The binder, an antibody Fv, covers one face of a helix and the edge of a nearby strand on a PepSY domain-containing protein from Pseudomonadota. This surface mixes a hydrophobic patch with charged side chains. All structures and binding outcomes described here are computed, with none measured.

Target sequence: MKPYQPVASHVRERLEIAALVAERLDLQWADEVSDQAYMARVEPREVVEQDGRVYLLARDAQGAELRIRLDLIRNLPMPVK

Starting design: VH: QVQLQESGPGLVKPSETLSLTCTVSGFPVSYRPGHWVRQAPGKGLEWLGVILYSGATYYNTPFTSRLTISVDTSKNQFSLKLSSVTAADTAVYYCARSKSSVIDHWGQGTLVTVSS VL: EIVLTQSPDFQSVTPKEKVTITCRASQSVEKRLHWYQQKPDQSPKLLIKHASTLESGIPSRFSGSGSGTDFTLTINSLEAEDAATYYCQQIYEIPFTFGQGTKLEIK

A model of the two together, with the target as the first chain:
Amino acid sequence: MKPYQPVASHVRERLEIAALVAERLDLQWADEVSDQAYMARVEPREVVEQDGRVYLLARDAQGAELRIRLDLIRNLPMPVK
Amino acid sequence: QVQLQESGPGLVKPSETLSLTCTVSGFPVSYRPGHWVRQAPGKGLEWLGVILYSGATYYNTPFTSRLTISVDTSKNQFSLKLSSVTAADTAVYYCARSKSSVIDHWGQGTLVTVSS
Amino acid sequence: EIVLTQSPDFQSVTPKEKVTITCRASQSVEKRLHWYQQKPDQSPKLLIKHASTLESGIPSRFSGSGSGTDFTLTINSLEAEDAATYYCQQIYEIPFTFGQGTKLEIK
């Protein structure tokens, strides 16, 4: 599992707002363990803390549930238009 | 069995601080945004503010200088303080939660009267 | 700030008739518009979420439609228990706002 580094508070708050209003985001993130990386349009659902790490719970366009560690997100969240 | 219940004094003197607590059961308070909404007698619903997962808060514009929302995760509670109250702050106060961008559960409401 | 304007403010209705309530937003809220019912002396209850999705446990006579700025709540065959005040709400951007409410009474 990759080392955890907390994100800046403004990044966490941006994602918490996106989850609050279900704002779709185009995200790029790294896998927690492997060298794989992902890119998808996601619908944020929740921001949760589990075992001292913060995750974005989201769904992809197919409805599959995603669990994304905030510090592994590689791009700044932008609104989907 | 998601439940929210408001508690606090029903009578507050003008210029003092209105203080309410929402006790939450059926889910951890840190898992969902907590909202405060009020309704003056005979009037419509007015959204006051929200506290998010991290404790970050956002308030409706007229209340930014007077309103504080806070959370106590150890007691599974979130709270409202509204300072410098006047008779215009007399209302039924509701706490509520949202899930997936929808307010889906409301407390029963508590009437707070601002009077000498 | 997004203003939601409901129509009508008040309507006296006969049981079994169809009732239509509208909500117009001052800017697009996409489908992030929700409907609540508030009966006298009760807290609000969620009816319709995301413009058109019926909340679990809500009778099928209630339906919602719309997207963008124009939204409609419909009660297809009014029952006496539907006498209440109805509110639309947006959770599209902060500050979140409610419509002014539509009160339905039974004739």
């Amino acid at each position: 599992m990759k080392p955890y580094q907390p994100v800046a508070s403004h990044v966490r708050e941006r994602l918490e707002i996106a989850a609050l209003v279900a704002e779709r985001l185009d995200l790029q993130w790294a896998d927690e363990v492997s060298d794989q990386a992902y890119m998808a349009r996601v619908e944020p659902r929740e921001v949760v803390e589990q075992d001292g790490r913060v995750y974005l719970l989201a769904r992809d366009a197919q409805g599959a549930e995603l669990r994304i560690r905030l510090d592994l997100i590689r791009n700044l969240p932008m609104p989907v238009k | 069995q998601v439940q929210l219940q408001e508690s606090g004094p029903g009578l507050v003197k003008p210029s003092e601080t209105l203080s309410l607590t929402c006790t939450v059961s059926g889910f951890p308070v840190s898992y969902r945004p907590g909202h405060w909404v009020r309704q003056a007698p005979g009037k419509g619903l007015e959204w006051l503010g929200v506290i998010l997962y991290s404790g970050a808060t956002y308030y409706n514009t007229p209340f930014t200088s007077r309103l504080t929302i806070s959370v106590d995760t150890s007691k599974n509670q979130f709270s409202l303080k509204l300072s410098s109250v006047t008779a215009a702050d007399t209302a039924v106060y509701y706490c509520a939660r949202s899930k997936s961008s929808v307010i889906d559960h409301w407390g029963q409401g508590t009437l707070v009267t601002v009077s000498s | 700030e997004i203003v939601l304007t409901q129509s009508p403010d008040f309507q006296s209705v006969t049981p079994k008739e169809k009732v239509t309530i509208t909500c117009r937003a001052s800017q697009s809220v996409e489908k992030r518009l929700h409907w609540y019912q508030q009966k006298p002396d009760q807290s609000p209850k969620l009816l319709i979420k995301h413009a058109s999705t019926l909340e679990s446990g809500i009778p099928s006579r209630f339906s919602g439609s719309g997207s963008g700025t124009d939204f409609t709540l419909t009660i297809n065959s009014l029952e006496a228990e539907d006498a209440a005040t109805y509110y639309c709400q947006q959770i599209y951007e902060i500050p979140f706002t409610f419509g002014q409410g539509t009160k339905l009474e039974i004739k």

Numbering runs sequentially along each chain, without an antibody scheme. Binder residues are labelled heavy or light. At the start, heavy P33, L52, Y58 and S101 and light R32 and F96 surround target I17, L20 and V21, while polar contacts reach target E13, E16, R45 and E46. Each variant is made from and compared with the working design, the best so far.

## Variant 1

Q: What does heavy R32D/L52I do?

A: It is predicted to impair binding severely. Heavy R32 forms a salt bridge with target E46, and heavy L52 rests against target E16, I17 and L20. The variant has no reliable docked position. Aspartate may repel the glutamate and isoleucine may fit the helix differently, but their effects cannot be separated. The starting design stays.

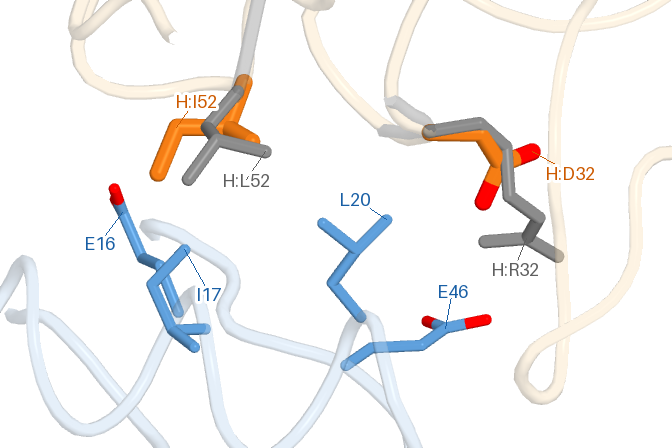
Heavy R32D/L52I is overlaid on the earlier pose near target E16, I17, L20 and E46, with old side chains gray, new ones orange and target residues blue. The close-ups each come from a single predicted structure, whose polar contacts are dashed; only those that persist from model to model count as bonds in the text.

## Variant 2

Q: How does heavy P33R with light F96D fare?

A: The pair is expected to reduce affinity greatly and is dropped. Both original residues touch target L20, and light F96 also covers target V21. No dependable pose emerges, plausibly because charged groups are costly to bury against these nonpolar side chains.

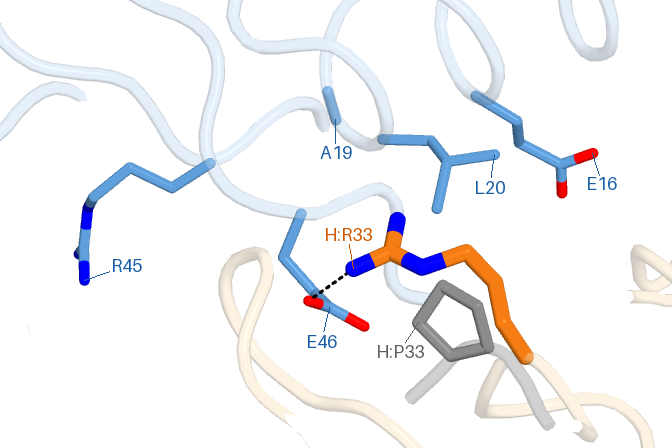
Heavy P33R appears with target E16, L20, R45 and E46.

## Variant 3

Q: What follows from heavy Y31S/R32Y?

A: It is predicted to improve binding and becomes the working design. Heavy Y32 lies against target E46 in place of the salt bridge, and heavy S31 grazes that glutamate where tyrosine had no consistent contact. Heavy S100 also gains hydrogen bonds to target E46, including through backbone. This network may outweigh the lost charge pair, though neither mutation is tested alone.

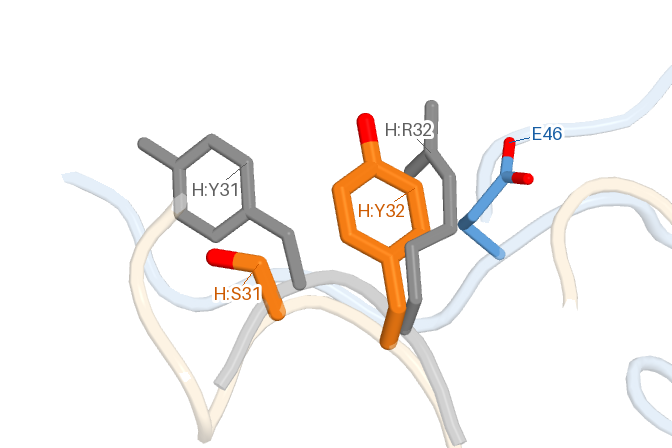
Heavy Y31S/R32Y is shown beside target E46.

## Variant 4

Q: What happens with heavy Y53P?

A: This mutation is expected to enhance affinity and is carried forward. Tyrosine contacts target E16 and V47, whereas proline keeps only E16. The contacts alone do not explain the gain; proline's restricted backbone may favor a useful CDR-H2 shape.

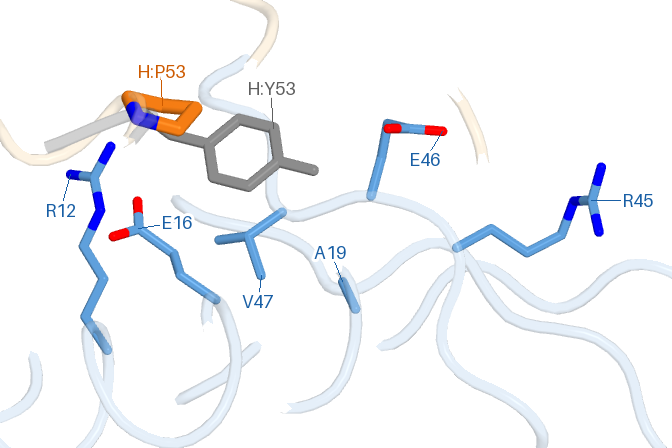
Heavy Y53P is drawn with target R12, E16, E46 and V47.

## Variant 5

Q: How does light I94W/F96I compare?

A: It is predicted to impair binding sharply and is set aside. Light I94 brushes target I17 and L20, and light F96 covers target L20 and V21; neither replacement holds a contact. Light I91 now meets target L20 and light R32 pairs with target E43, apparently without compensating. Losing the aromatic cover is a likely cause, though tryptophan may contribute.

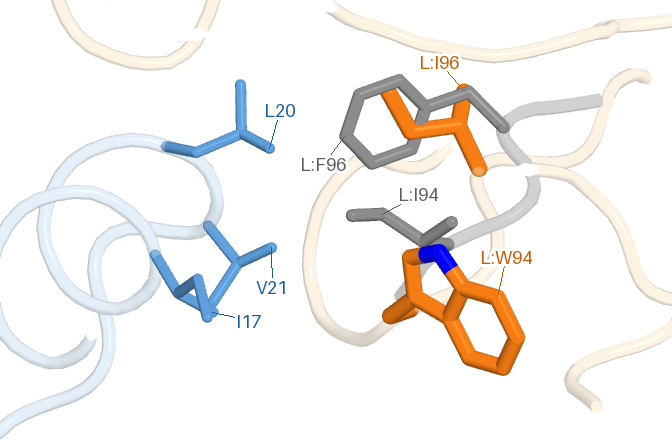
Light I94W/F96I appears with target I17, L20 and V21.

## Variant 6

Q: What is the effect of heavy S54K/A56H?

A: It is expected to reduce affinity greatly and is not kept. Heavy S54 sits against target R12 and hydrogen-bonds to target E16 through backbone and side chain, while heavy A56 touches target E13. The variant cannot be placed reliably. Larger residues may crowd this close approach, and lysine may repel the arginine.

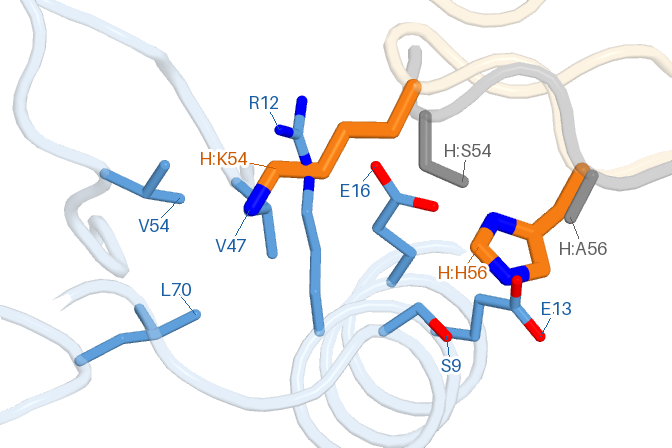
Heavy S54K/A56H is overlaid on the earlier pose near target R12, E13 and E16.

## Variant 7

Q: What does heavy S101G change?

A: Glycine is predicted to impair binding, so serine stays. Heavy S101 hydrogen-bonds to the backbone of target A19, L20 and A22, which glycine only skims. Heavy V50 gains contact with target L20. The hydroxyl probably matters because it satisfies backbone groups exposed at the helix end.

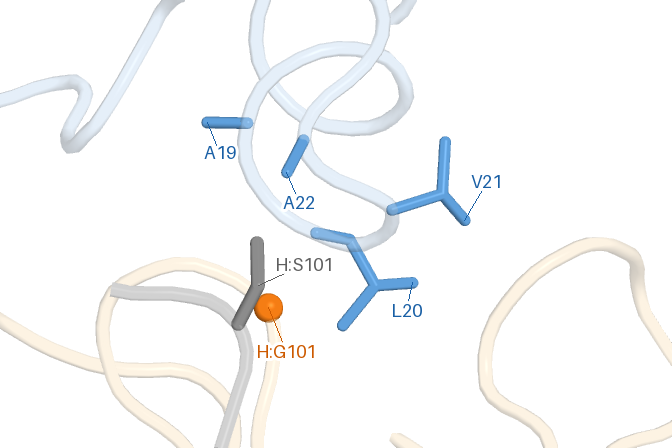
Heavy S101G is shown with target A19, L20, V21 and A22.

## Variant 8

Q: Where does heavy L52F/S101Y lead?

A: The combination is expected to reduce affinity and is dropped. The binder docks differently, with heavy F52 touching target E13 instead of E16 while retaining I17 and L20. Heavy Y101 exchanges serine's bonds at the helix end for contact with target L20 and E46 and a hydrogen bond to the target V47 backbone. Added bulk at either site could drive the shift.

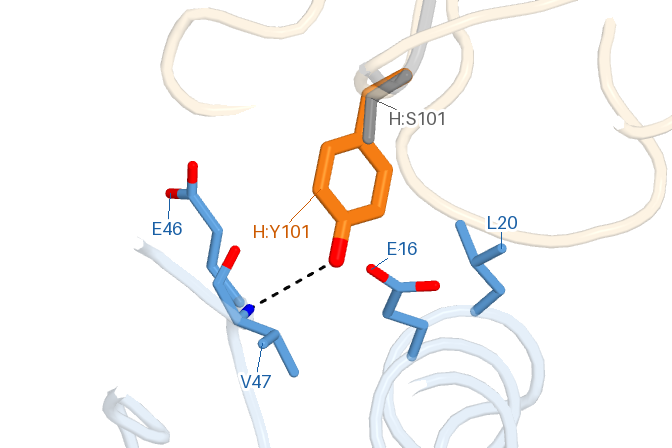
Heavy S101Y appears near target L20, E46 and V47, with the old binder overlaid on the new pose.

## Variant 9

Q: What about heavy L52W alone?

A: It is predicted to impair binding severely, and leucine remains. Tryptophan also trades target E16 for E13, keeps I17 and L20, and changes the pose. This single mutation suggests that a large ring does not fit where leucine meets the helix.

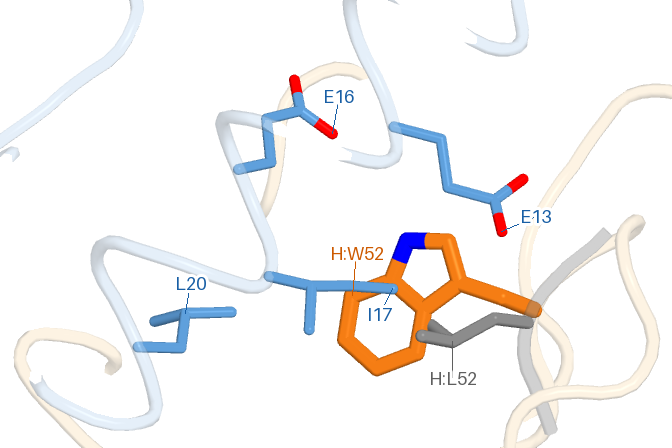
Heavy L52W appears near target E13, E16, I17 and L20, with the old binder overlaid on the new pose.

## Variant 10

Q: How does heavy L52Y/Y58T perform?

A: It is expected to reduce affinity and is not adopted. Heavy Y52 retains leucine's partners, target E16, I17 and L20, but heavy T58 loses tyrosine's contact with target I17. Heavy P53 also leaves target E16, perhaps because the neighboring ring nudges the loop.

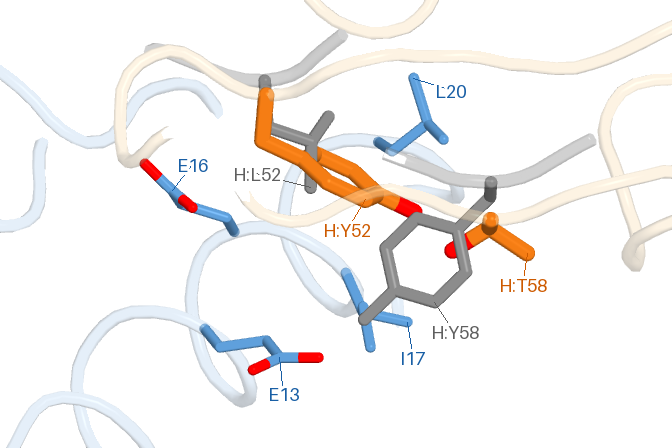
Heavy L52Y/Y58T is drawn with target E13, E16, I17 and L20.

## Variant 11

Q: What comes of heavy P53H/A56R?

A: These mutations are predicted to impair binding greatly and are discarded. Heavy P53 and A56 lie against target E16 and E13 respectively, and their replacements yield no trustworthy pose. Arginine might seem suited to these acidic neighbors, but space or loop shape may matter more.

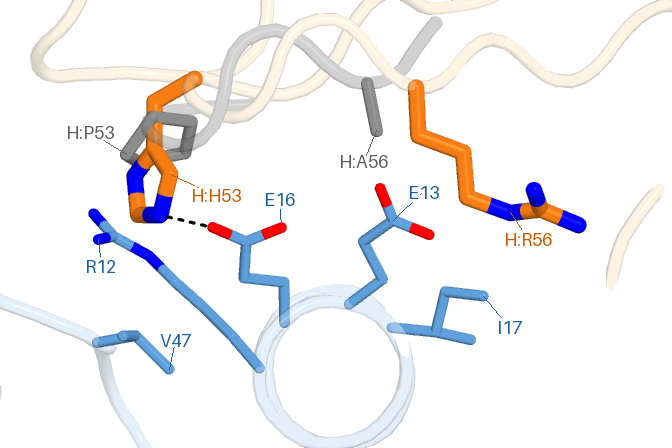
Heavy P53H/A56R is shown with target R12, E13 and E16.

## Variant 12

Q: What does heavy L52Y do alongside light E93G?

A: Together they are expected to reduce affinity sharply, so neither is kept. Heavy L52 contacts target E16, I17 and L20, light E93 has no lasting contact, and the variant's placement is uncertain. Tyrosine may crowd the helix and glycine may loosen CDR-L3, but the contacts cannot settle this.

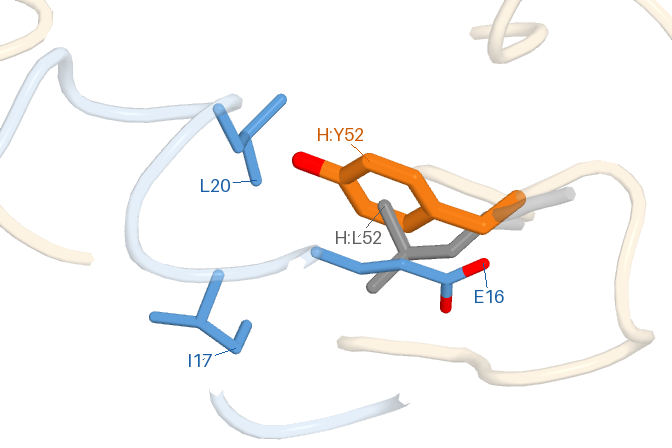
Heavy L52Y is overlaid on the earlier pose near target E16, I17 and L20.

## Variant 13

Q: How does heavy P53K/S100E turn out?

A: It is predicted to impair binding severely and is dropped. Heavy K53 gives up proline's contact with target E16 for a salt bridge to target E46 and a hydrogen bond to the target V47 backbone. Heavy E100 pairs with target R45, replacing serine's hydrogen bonds to R45 and E46. Heavy Y32 stops resting on target E46, as does heavy S54 on target R12. The new salt bridges seem not to repay these losses.

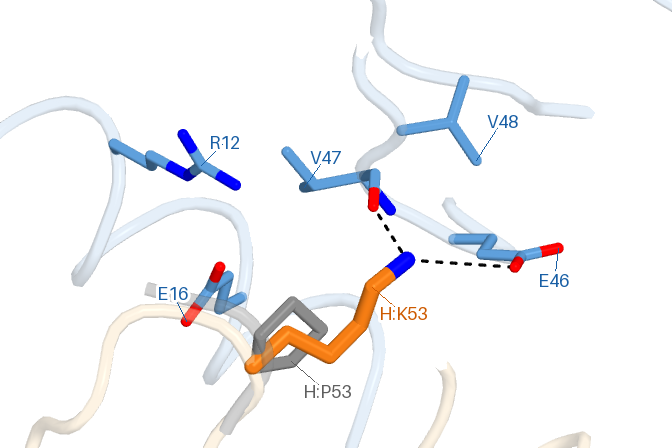
Heavy P53K appears with target R12, E16, E46 and V47.

## Variant 14

Q: What results from heavy S54T/Y58Q?

A: The pair is expected to reduce affinity greatly and is set aside. Heavy T54 preserves serine's contacts with target R12 and E16 and adds E13, while heavy Q58 only grazes tyrosine's partner, target I17. At target E46, heavy K99 gains contact, but the heavy Y32 packing and heavy S100 backbone bond disappear. That rearrangement may explain the cost better than the local changes do.

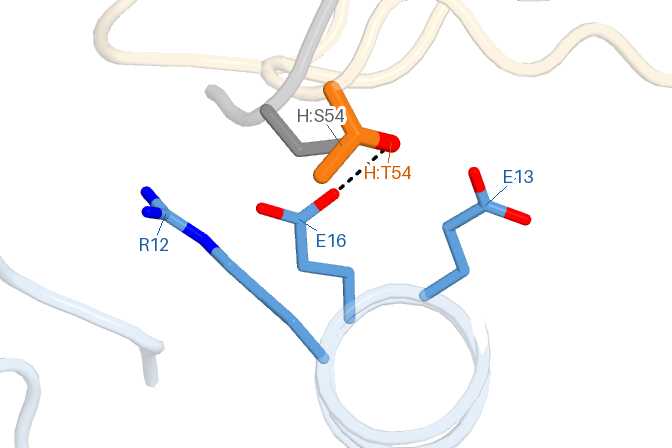
Heavy S54T is drawn with target R12, E13 and E16.

## Variant 15

Q: What happens with heavy P33R/S98W?

A: It is predicted to impair binding greatly, leaving the working design unchanged. Heavy P33 rests on target L20, which heavy S98 touches faintly. The variant has no credible pose, suggesting too little room for bulk or charge around that leucine.

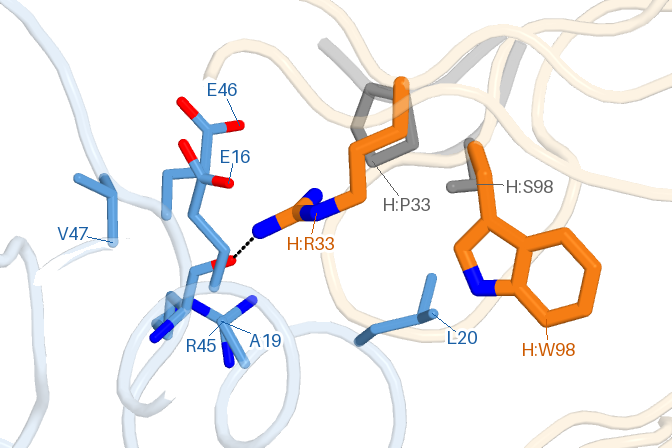
Heavy P33R/S98W is shown with target E16, L20, R45 and E46.

## Variant 16

Q: What difference does heavy Y58V make?

A: Affinity is expected to stay about the same, and the mutation is not adopted. Valine loses tyrosine's contact with target I17, and heavy L52 leaves that residue too. Packing against target I17 therefore appears dispensable.

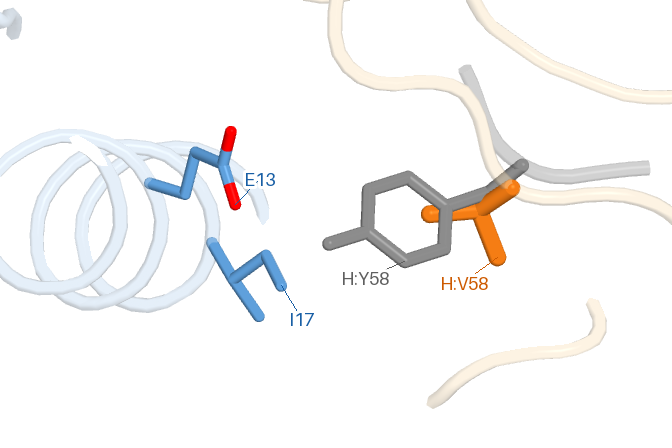
Heavy Y58V appears beside target E13 and I17.

## Variant 17

Q: How does heavy Y58H with light R32S fare?

A: The pair is expected to enhance affinity and joins the working design. Heavy H58 hydrogen-bonds to target E13 instead of leaning on target I17, which heavy L52 also leaves. Light S32 gives up arginine's bonds to the backbone of target V21 and A22. Histidine may suit the acidic edge of the site, but neither mutation can be credited alone.

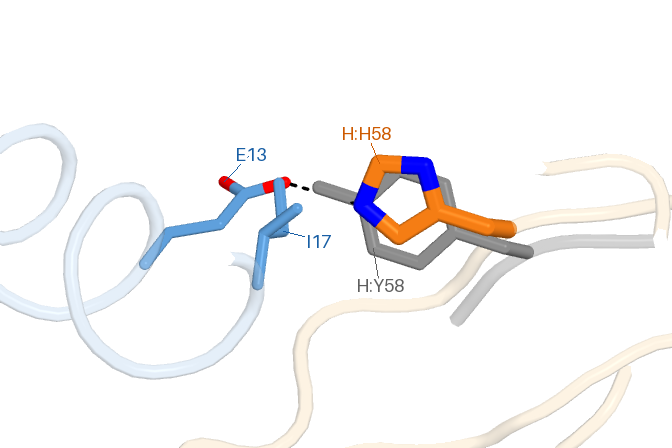
Heavy Y58H is shown beside target E13 and I17.

## The final design

Variant 17 is the best overall. It carries heavy Y31S/R32Y/Y53P/Y58H and light R32S, which together are predicted to improve binding greatly over the start, with a confidently modelled interface.

Final design: VH: QVQLQESGPGLVKPSETLSLTCTVSGFPVSSYPGHWVRQAPGKGLEWLGVILPSGATHYNTPFTSRLTISVDTSKNQFSLKLSSVTAADTAVYYCARSKSSVIDHWGQGTLVTVSS VL: EIVLTQSPDFQSVTPKEKVTITCRASQSVEKSLHWYQQKPDQSPKLLIKHASTLESGIPSRFSGSGSGTDFTLTINSLEAEDAATYYCQQIYEIPFTFGQGTKLEIK

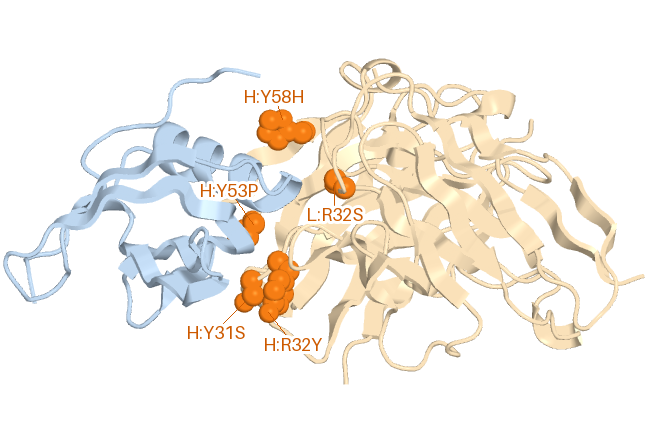
The whole final complex shows the target in pale blue, the binder in pale orange and side chains that differ from the start as orange spheres.

## What this target wants

The predictions favor nonpolar cover for target L20 and V21, supplied by heavy P33 and light F96. Along the helix they favor a compact CDR-H2: heavy L52 and P53 against target E16, heavy S54 hydrogen-bonding to it, and a small heavy A56 beside target E13. Heavy position 58 is more tolerant, with histidine offering a hydrogen bond to target E13.

Small hydroxyl side chains suit CDR-H3, where heavy S101 bonds to the helix end and heavy S100 to target R45 and E46, with aromatic heavy Y32 also against E46. In the final model light E30 pairs with target R24 and light Y92 touches target K81, though neither position is tested.

The predictions disfavor large rings at heavy 52 and removal of the heavy S101 hydroxyl. With less certainty, since those mutations come in pairs, they also disfavor charge beside target L20, replacing light F96, and bulk at heavy 54 and 56. Preserving the close fit and its hydrogen bonds is expected to count for more than adding salt bridges.